Client: The target is a DsbC family protein from Burkholderiales: MDMKDRRDVTAPALEKLNTIPWESLPLSQAIVEVHGNGQRKMAVFEDPLCPICRVFTKFVDQLENVTVYRFVFPVIDPQSAPIARKAWCSPDRNTAWNMVMNGRNIDGREDCDITGLVEILKFGEANNIANTPTVILGNGKRLVGATPPEQFIAELDAS

The starting minibinder is: QEYFERYEEFFEEFQQFVQWFLEFLRKRAPKKSKKGRRMFAFFIEALKEELEEFRIMMERRRRRR

The predicted pose of the binder on its target:
């Protein structure tokens, strides 16, 4: 088949220009990690089977003086959902999510109350979050995809 | 849009970020301590594993088409 049918290079990524008011985020449903003094803030929507998310997570772990709100966002593969459910249903959600984002398998139930996970998915749909990772900074700026580390730090500093 | 329809763009994005992250780590790694060198080597190996997993995922999805 013709090669030109595989890709349209003119489609703009309008969601990269949109801001999302920080106050609109479903923060009560996030997995929260405080680094250093925690004064800066960021939210990240991430999928446990997204290789970019897994590498980006390693970079985020190196950031200082930021509170990281991680949103479980299983959207890139049908197998993401059972992984996300196991982490969501874990007694220690933070540890479980960190394990799966580092490629570790976890065992556990999938049948807990997932209302919060559904809220995250509905938020993503309503705000056109179509890619992982997607970051929302404290000033509402949206960064789609894995922003280069030096640029990310500059954006975080300006937030 | 369907995430899988843009596998080539995502693979290139992944590779580019890995290069940027390795450079970021090299600038900030404690190069003279044994612990620092071990930490840096650990991140390099972890990133190679993620790259190989992504390659396998991409190959699996091409075979389904």
């Amino acid at each position: 088949m013709d090669m030109k049918d595989r890709r349209d290079v003119t489609a703009p990524a309008l969601e990269k220009l949109n801001t999302i008011p920080w106050e609109s985020l479903p923060l009560s449903q996030a997995i929260v990690e405080v680094h250093g003094n925690g004064q800066r803030k960021m939210a990240v929507f991430e999928d446990p089977l997204c290789p970019i998310c897994r590498v980006f997570t390693k970079f985020v772990d190196q950031l200082e003086n930021v509170t990281v709100y991680r949103f479980v966002f299983p959207v890139i593969d049908p197998q993401s959902a059972p992984i996300a459910r196991k982490a969501w249903c874990s007694p220690d959600r933070n540890t479980a999510w960190n394990m799966v984002m580092n490629g570790r398998n976890i065992d556990g139930r999938e049948d807990c109350d997932i209302t919060g996970l559904v809220e995250i998915l509905k938020f993503g749909e309503a705000n056109n979050i179509a890619n992982t990772p997607t970051v929302i900074l404290g000033n509402g700026k949206r960064l789609v995809g894995a922003t280069p580390p030096e640029q990310f730090i500059a954006e975080l500093d300006a937030s | 849009q369907e995430y899988f329809e843009r596998y080539e763009e995502f693979f290139e994005e992944f590779q580019q970020f890995v290069q940027w992250f390795l450079e970021f780590l090299r600038k900030r790694a404690p190069k003279k301590s044994k612990k620092g060198r071990r930490m840096f080597a650990f991140f390099i190996e972890a990133l190679k594993e993620e790259l190989e997993e992504f390659r396998i995922m991409m190959e699996r999805r091409r075979r389904r088409r």

Consultant: All structures and binding effects here are model predictions, so experiments might show something different.

Client: The first mutant has tyrosine in place of Phe17, isoleucine in place of Phe21, tyrosine in place of Leu25 and alanine in place of Phe54. On the target, Phe17 touches a patch including Val55, Phe56 and Phe59, Phe21 touches Lys58 and Phe59, and Phe54 touches Pro51. Leu25 has no lasting contact.

Consultant: Predicted affinity increases, making this the parent sequence. The binder shifts: Tyr17 meets target Ile52, Val55, Phe56 and Ala146, while Ile21 and Tyr25 share target Phe59. Ala54 keeps the proline contact. Together they may fit this hydrophobic surface better.

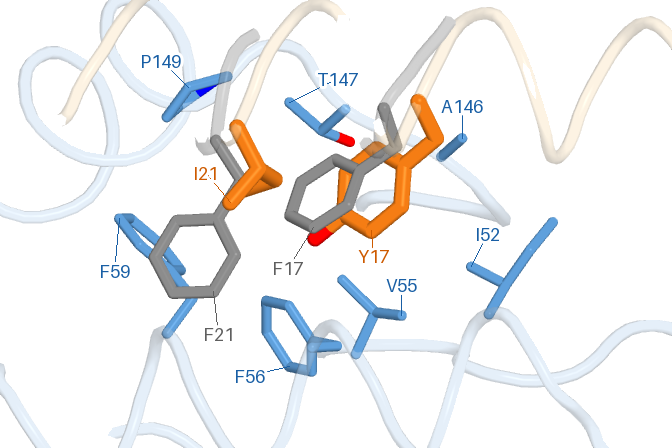
Tyrosine in place of Phe17 and isoleucine in place of Phe21 near target Val55, Phe56 and Phe59, with old side chains gray, new ones orange and target residues blue. Each close-up shows one of several predicted models, with close polar atoms joined by dashes; a bond that most other predictions lack is treated as absent in the text.

Client: What about serine in place of Glu13, threonine in place of Glu53, valine in place of Ala54 and arginine in place of Met57? The originals respectively touch target Ile52, pair with Arg54, touch Pro51 and graze Leu49.

Consultant: This is predicted to impair binding. The binder moves, and of the four only Val54 stays in contact. The lost packing and salt bridge may both contribute.

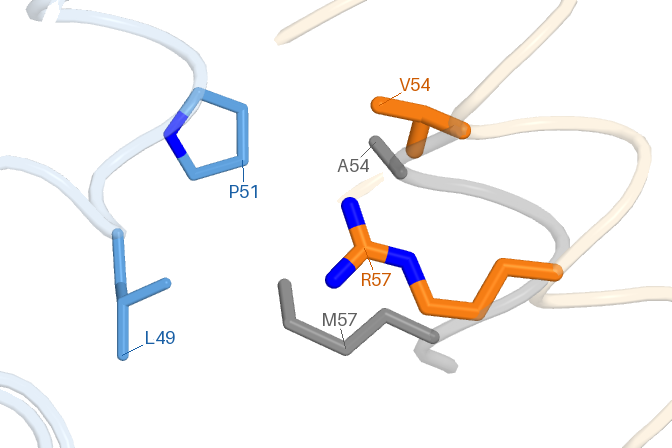
Valine in place of Ala54 and arginine in place of Met57, with target Leu49 and Pro51.

Client: And tryptophan in place of Tyr7, which lacks a steady partner, with phenylalanine in place of Glu53, which pairs with target Arg54?

Consultant: The pair is predicted to be tolerated, without gain, so the parent stays. Trp7 brushes target Ile76, and Phe53 lies against target Leu49, Pro51 and Arg54, perhaps offsetting the lost salt bridge.

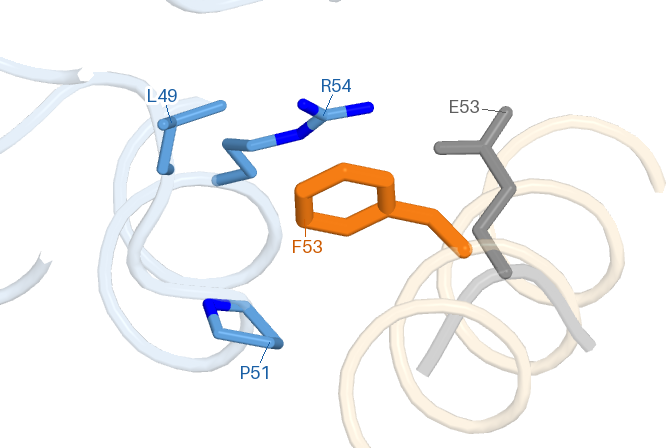
Phenylalanine in place of Glu53, with target Leu49, Pro51 and Arg54.

Client: Next are leucine in place of Phe4, which rests on target Ile76, and leucine in place of loop residue Arg28, which pairs with target Glu150.

Consultant: The mutant is predicted to bind more weakly. Neither leucine holds a contact and the binder shifts, possibly because both ends of its first helix lose support.

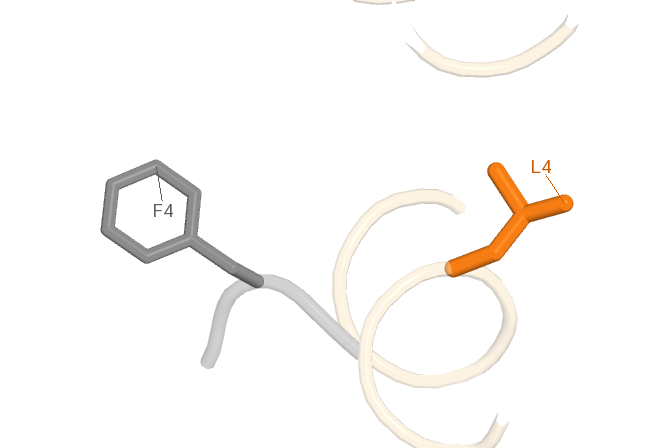
Leucine in place of Phe4, with the old binder overlaid on the new pose and no target residue close enough to draw.

Client: How about methionine in place of Phe43 and glutamine in place of Glu50? Phe43 touches target Lys58, while Glu50 touches target Val55 and forms salt bridges with Arg54 and Lys58.

Consultant: Predicted affinity decreases. Both newcomers still touch the lysine, but neutral glutamine cannot form salt bridges, a likely cost beside two positive charges.

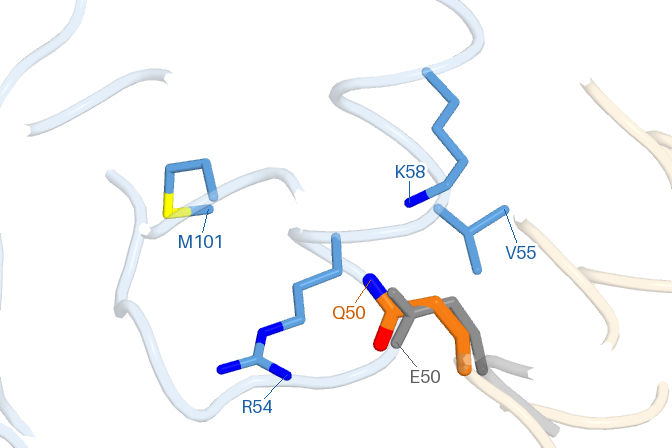
Glutamine in place of Glu50, with target Arg54, Val55 and Lys58.

Client: Suppose we put threonine in place of Tyr17, on the hydrophobic patch, and tyrosine in place of Ala46, against target Lys58?

Consultant: That is predicted to be severely damaging, and no reliable complex emerges. Threonine may underfill the patch, or tyrosine may crowd the lysine.

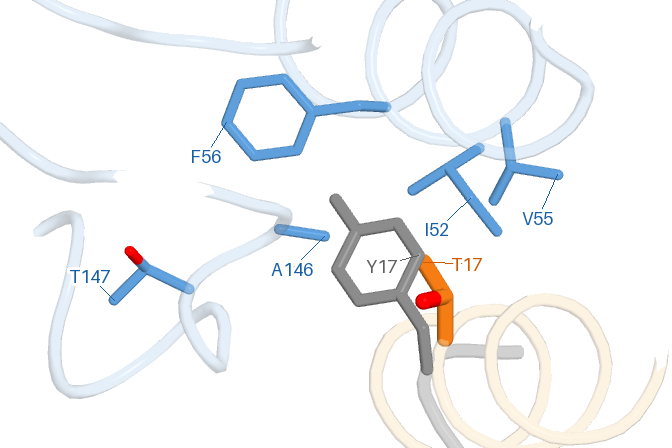
Threonine in place of Tyr17, with target Ile52, Val55, Phe56 and Ala146.

Client: Now take tryptophan in place of Tyr7, glutamine in place of Phe14 and glutamine in place of Met39. Only Phe14 has steady contacts, with target Pro51, Ile52 and Val55.

Consultant: These are predicted to be advantageous and enter the parent sequence. Gln14 hydrogen-bonds to the target backbone at Pro51. Trp7 covers target Leu49, Pro51 and Ile76 and hydrogen-bonds to Asp77, while Gln39 finds no partner. Trp7 brought no gain in its earlier pairing, so it may depend on the slimmer residue at 14.

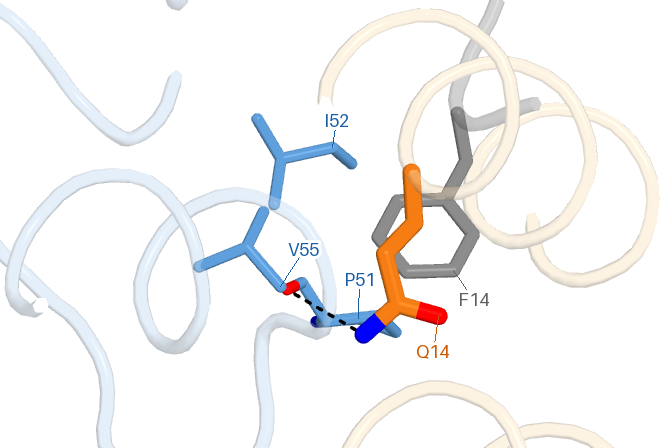
Glutamine in place of Phe14, with target Pro51, Ile52 and Val55.

Client: What of tyrosine in place of Phe10, which touches target Pro51 and Ile76, and arginine in place of Leu47, which touches target Lys58?

Consultant: Predicted affinity decreases sharply, leaving no trustworthy binding arrangement. The hydroxyl might suit its nonpolar surroundings poorly, or the arginine might repel the lysine.

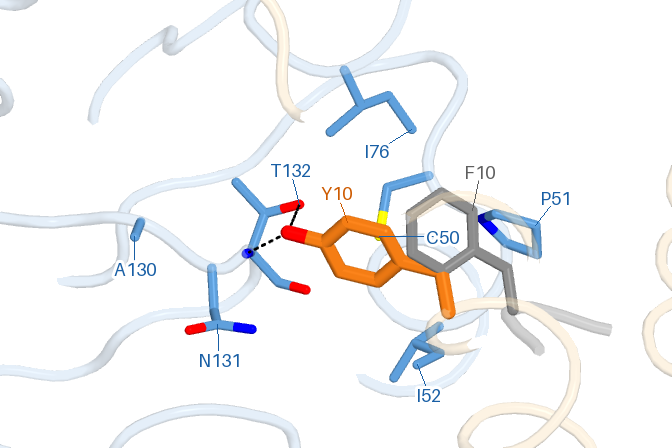
Tyrosine in place of Phe10, with target Pro51, Ile52 and Ile76.

Client: And lysine in place of Tyr3, which lies along target Val75 to Pro78, with glutamate in place of Ala46, beside target Lys58?

Consultant: Predicted binding is essentially unchanged, and the parent stays. Lys3 loses those contacts, while Glu46 touches the target lysine without a salt bridge. Tyr3 may be dispensable, unless the effects cancel.

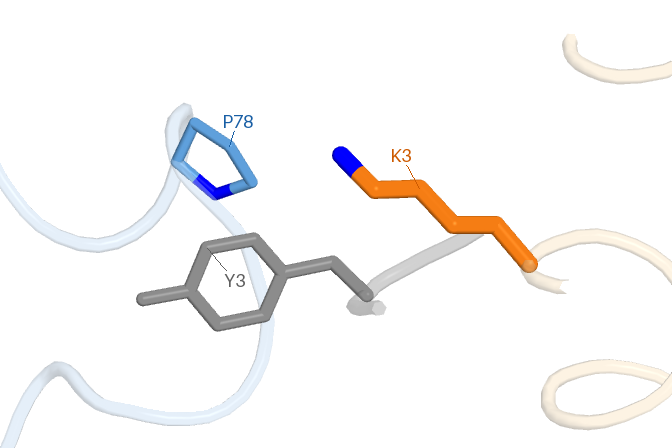
Lysine in place of Tyr3 near target Pro78, with the old binder overlaid on the new pose.

Client: Consider tryptophan in place of Tyr17, aspartate in place of Glu50 and leucine in place of Ala54. Tyr17 touches target Val55, Phe56 and Ala146, Glu50 pairs with both positive residues, and Ala54 grazes target Pro51.

Consultant: This is predicted to bind far more weakly, with no dependable pose. The larger side chains may not fit, and aspartate keeps the charge but may lack the reach.

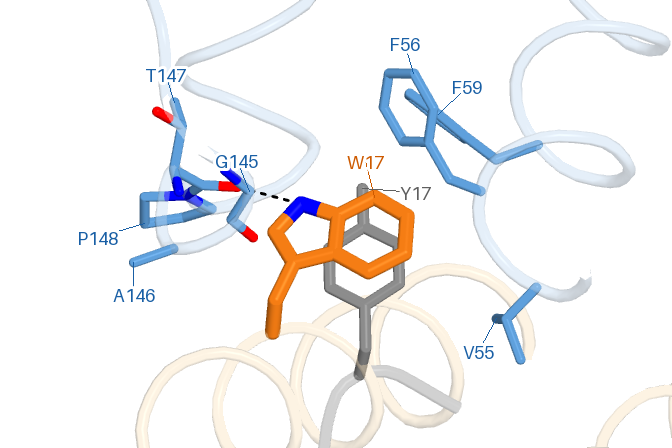
Tryptophan in place of Tyr17, with target Val55, Phe56, Phe59 and Ala146.

Client: What about isoleucine in place of Phe10, on target Pro51 and Ile76, and alanine in place of Glu13, on target Ile52?

Consultant: The mutant is predicted to bind more tightly and becomes the parent sequence. Ala13 only skims target Ile52, but Ile10 and Gln14 now pack against it, and Ile10 keeps both earlier partners. Smaller side chains may let the helix nestle there.

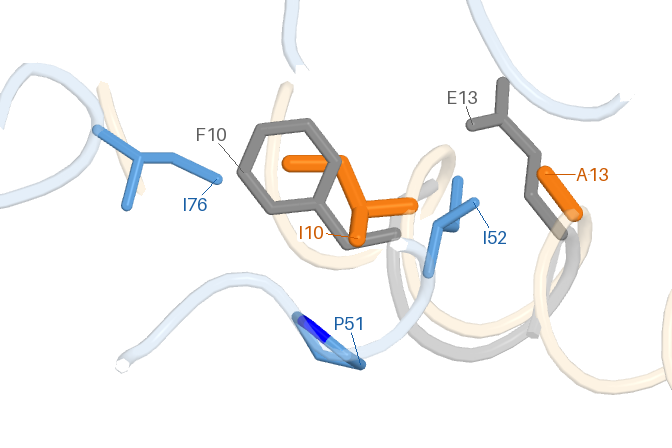
Isoleucine in place of Phe10 and alanine in place of Glu13, with target Pro51, Ile52 and Ile76.

Client: Next come phenylalanine in place of Gln14, glutamine in place of Glu50 and phenylalanine in place of Glu53. Gln14 bonds to the target backbone, Glu50 pairs with target Lys58, and Glu53 is now unpartnered.

Consultant: They are predicted to impair binding greatly. Phe14 keeps the packing, Gln50 hydrogen-bonds to target Arg54 and Phe53 touches target Leu49, but these apparently cannot replace the backbone bond and salt bridge.

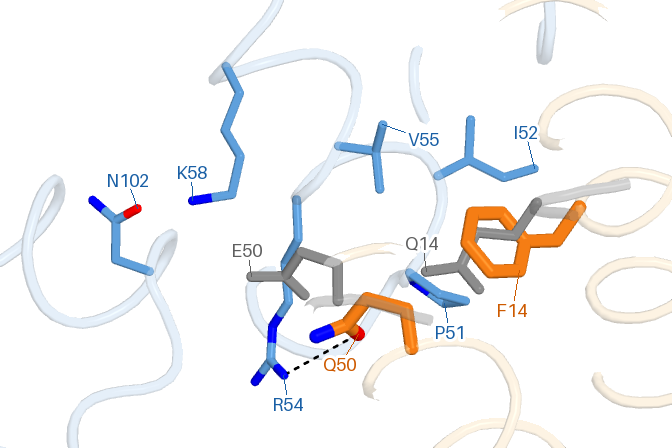
Phenylalanine in place of Gln14 and glutamine in place of Glu50, with target Pro51, Arg54 and Lys58.

Client: What if we repeat the edits at 50 and 53, keep Gln14, and add tyrosine in place of Arg61, which pairs with target Asp77?

Consultant: Predicted affinity decreases, though less steeply. Gln50 touches only target Val55, and neither ring finds a steady partner. Losing two salt bridges, along with Gln14's backbone bond, is a plausible cause.

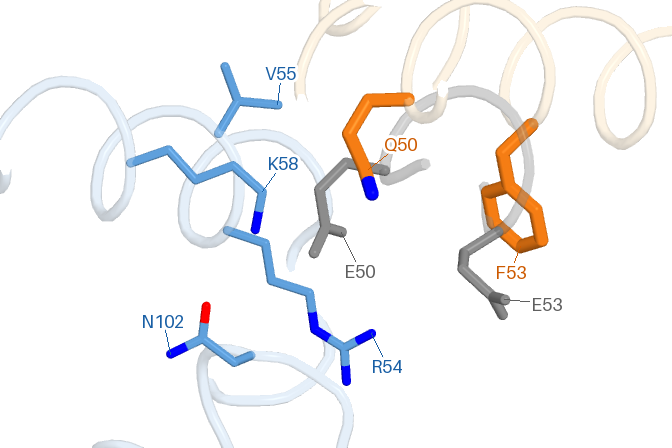
Glutamine in place of Glu50 and phenylalanine in place of Glu53, with target Arg54, Val55 and Lys58.

Client: And tyrosine in place of Arg61 with just alanine in place of Lys27, which has no regular contact?

Consultant: This is predicted to be damaging. Ala27 stays unengaged, and Tyr61 hydrogen-bonds to target Asp77, probably a poor substitute for arginine's salt bridge.

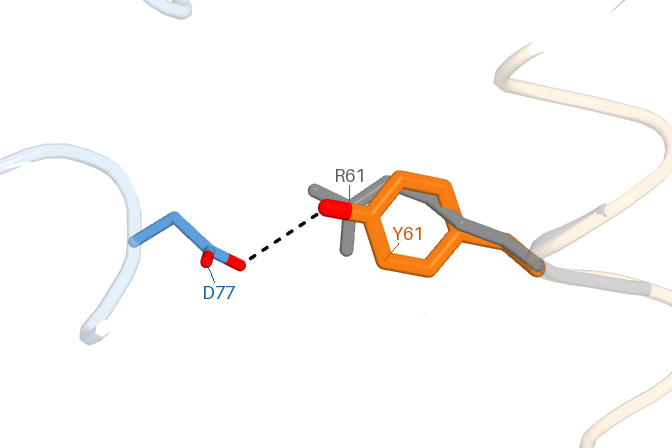
Tyrosine in place of Arg61, with target Asp77.

Client: Take lysine in place of Tyr3, tyrosine in place of Gln14, tyrosine in place of Phe43 and lysine in place of Arg61. On the target, the originals respectively engage Pro78, the Pro51 backbone, Lys58 with Gln62, and Asp77.

Consultant: The mutant is predicted to bind much more weakly. Lys3 grazes its partner, and Tyr43 gains a hydrogen bond to the target backbone at Phe59. However, Tyr14 lacks glutamine's backbone bond and Lys61 misses the aspartate, which may matter more.

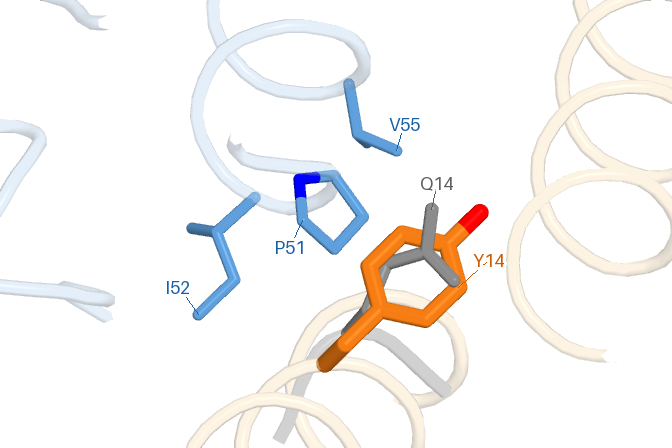
Tyrosine in place of Gln14, with target Pro51, Ile52 and Val55.

Client: How about tyrosine in place of Phe11, arginine in place of Gln14, arginine in place of Phe43 and proline in place of Glu50? Phe11 has no stable contact, and the others engage target Pro51, Gln62 and Lys58 as before.

Consultant: Predicted affinity decreases greatly. Tyr11 brushes target Pro51 and Arg43 hydrogen-bonds to target Gln62, but Arg14 loses the backbone bond and Pro50 the salt bridge. Proline may also distort the second helix.

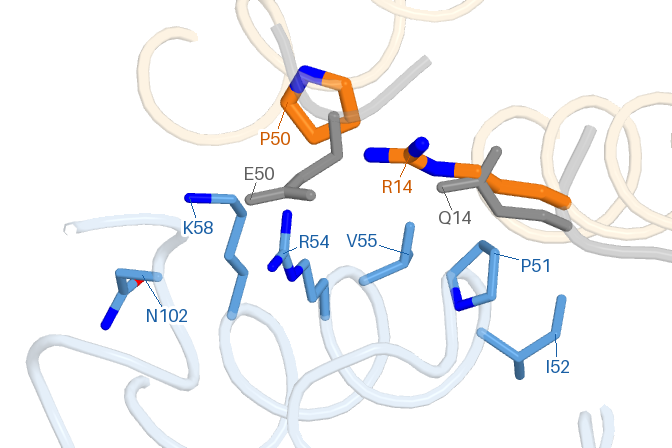
Arginine in place of Gln14 and proline in place of Glu50, with target Pro51, Arg54 and Lys58.

Client: Which design comes out best?

Consultant: The parent sequence that acquired Ile10 and Ala13, which is predicted to bind far more tightly than the start: QEYFERWEEIFEAQQQYVQWILEFYRKRAPKKSKKGRRQFAFFIEALKEELEEARIMMERRRRRR

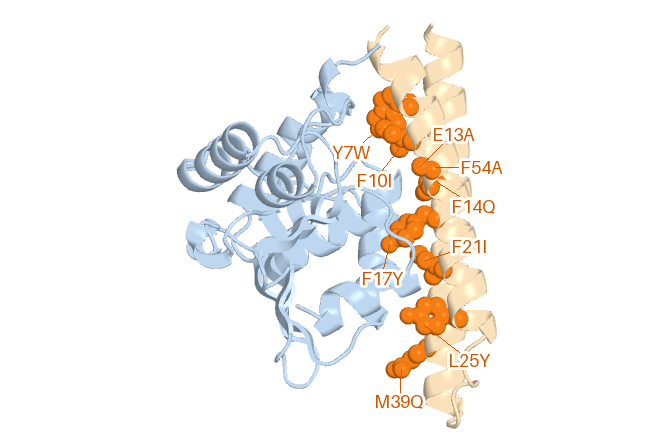
The final complex, with the target pale blue, the binder pale orange and side chains that differ from the start as orange spheres.

Client: So what does this target want?

Consultant: The predictions favor a hydrophobic first helix with one polar anchor. Binder Trp7 and Ile10 cover target Pro51 and Ile76, while Gln14 bonds to the backbone at Pro51. Tyr17 sits on target Val55 and Phe56, Ile21 and Tyr25 on Phe59, and Trp20 and Phe24 on Pro149. On the second helix, they favor Glu50 facing target Lys58 and Arg61 facing target Asp77, with Phe43 and Leu47 packed against that lysine.

Since the edits come in groups, individual blame is uncertain. Still, the predictions argue against replacing Gln14, Glu50 or Arg61, against threonine or tryptophan at 17, and against tyrosine at 10 combined with arginine at 47.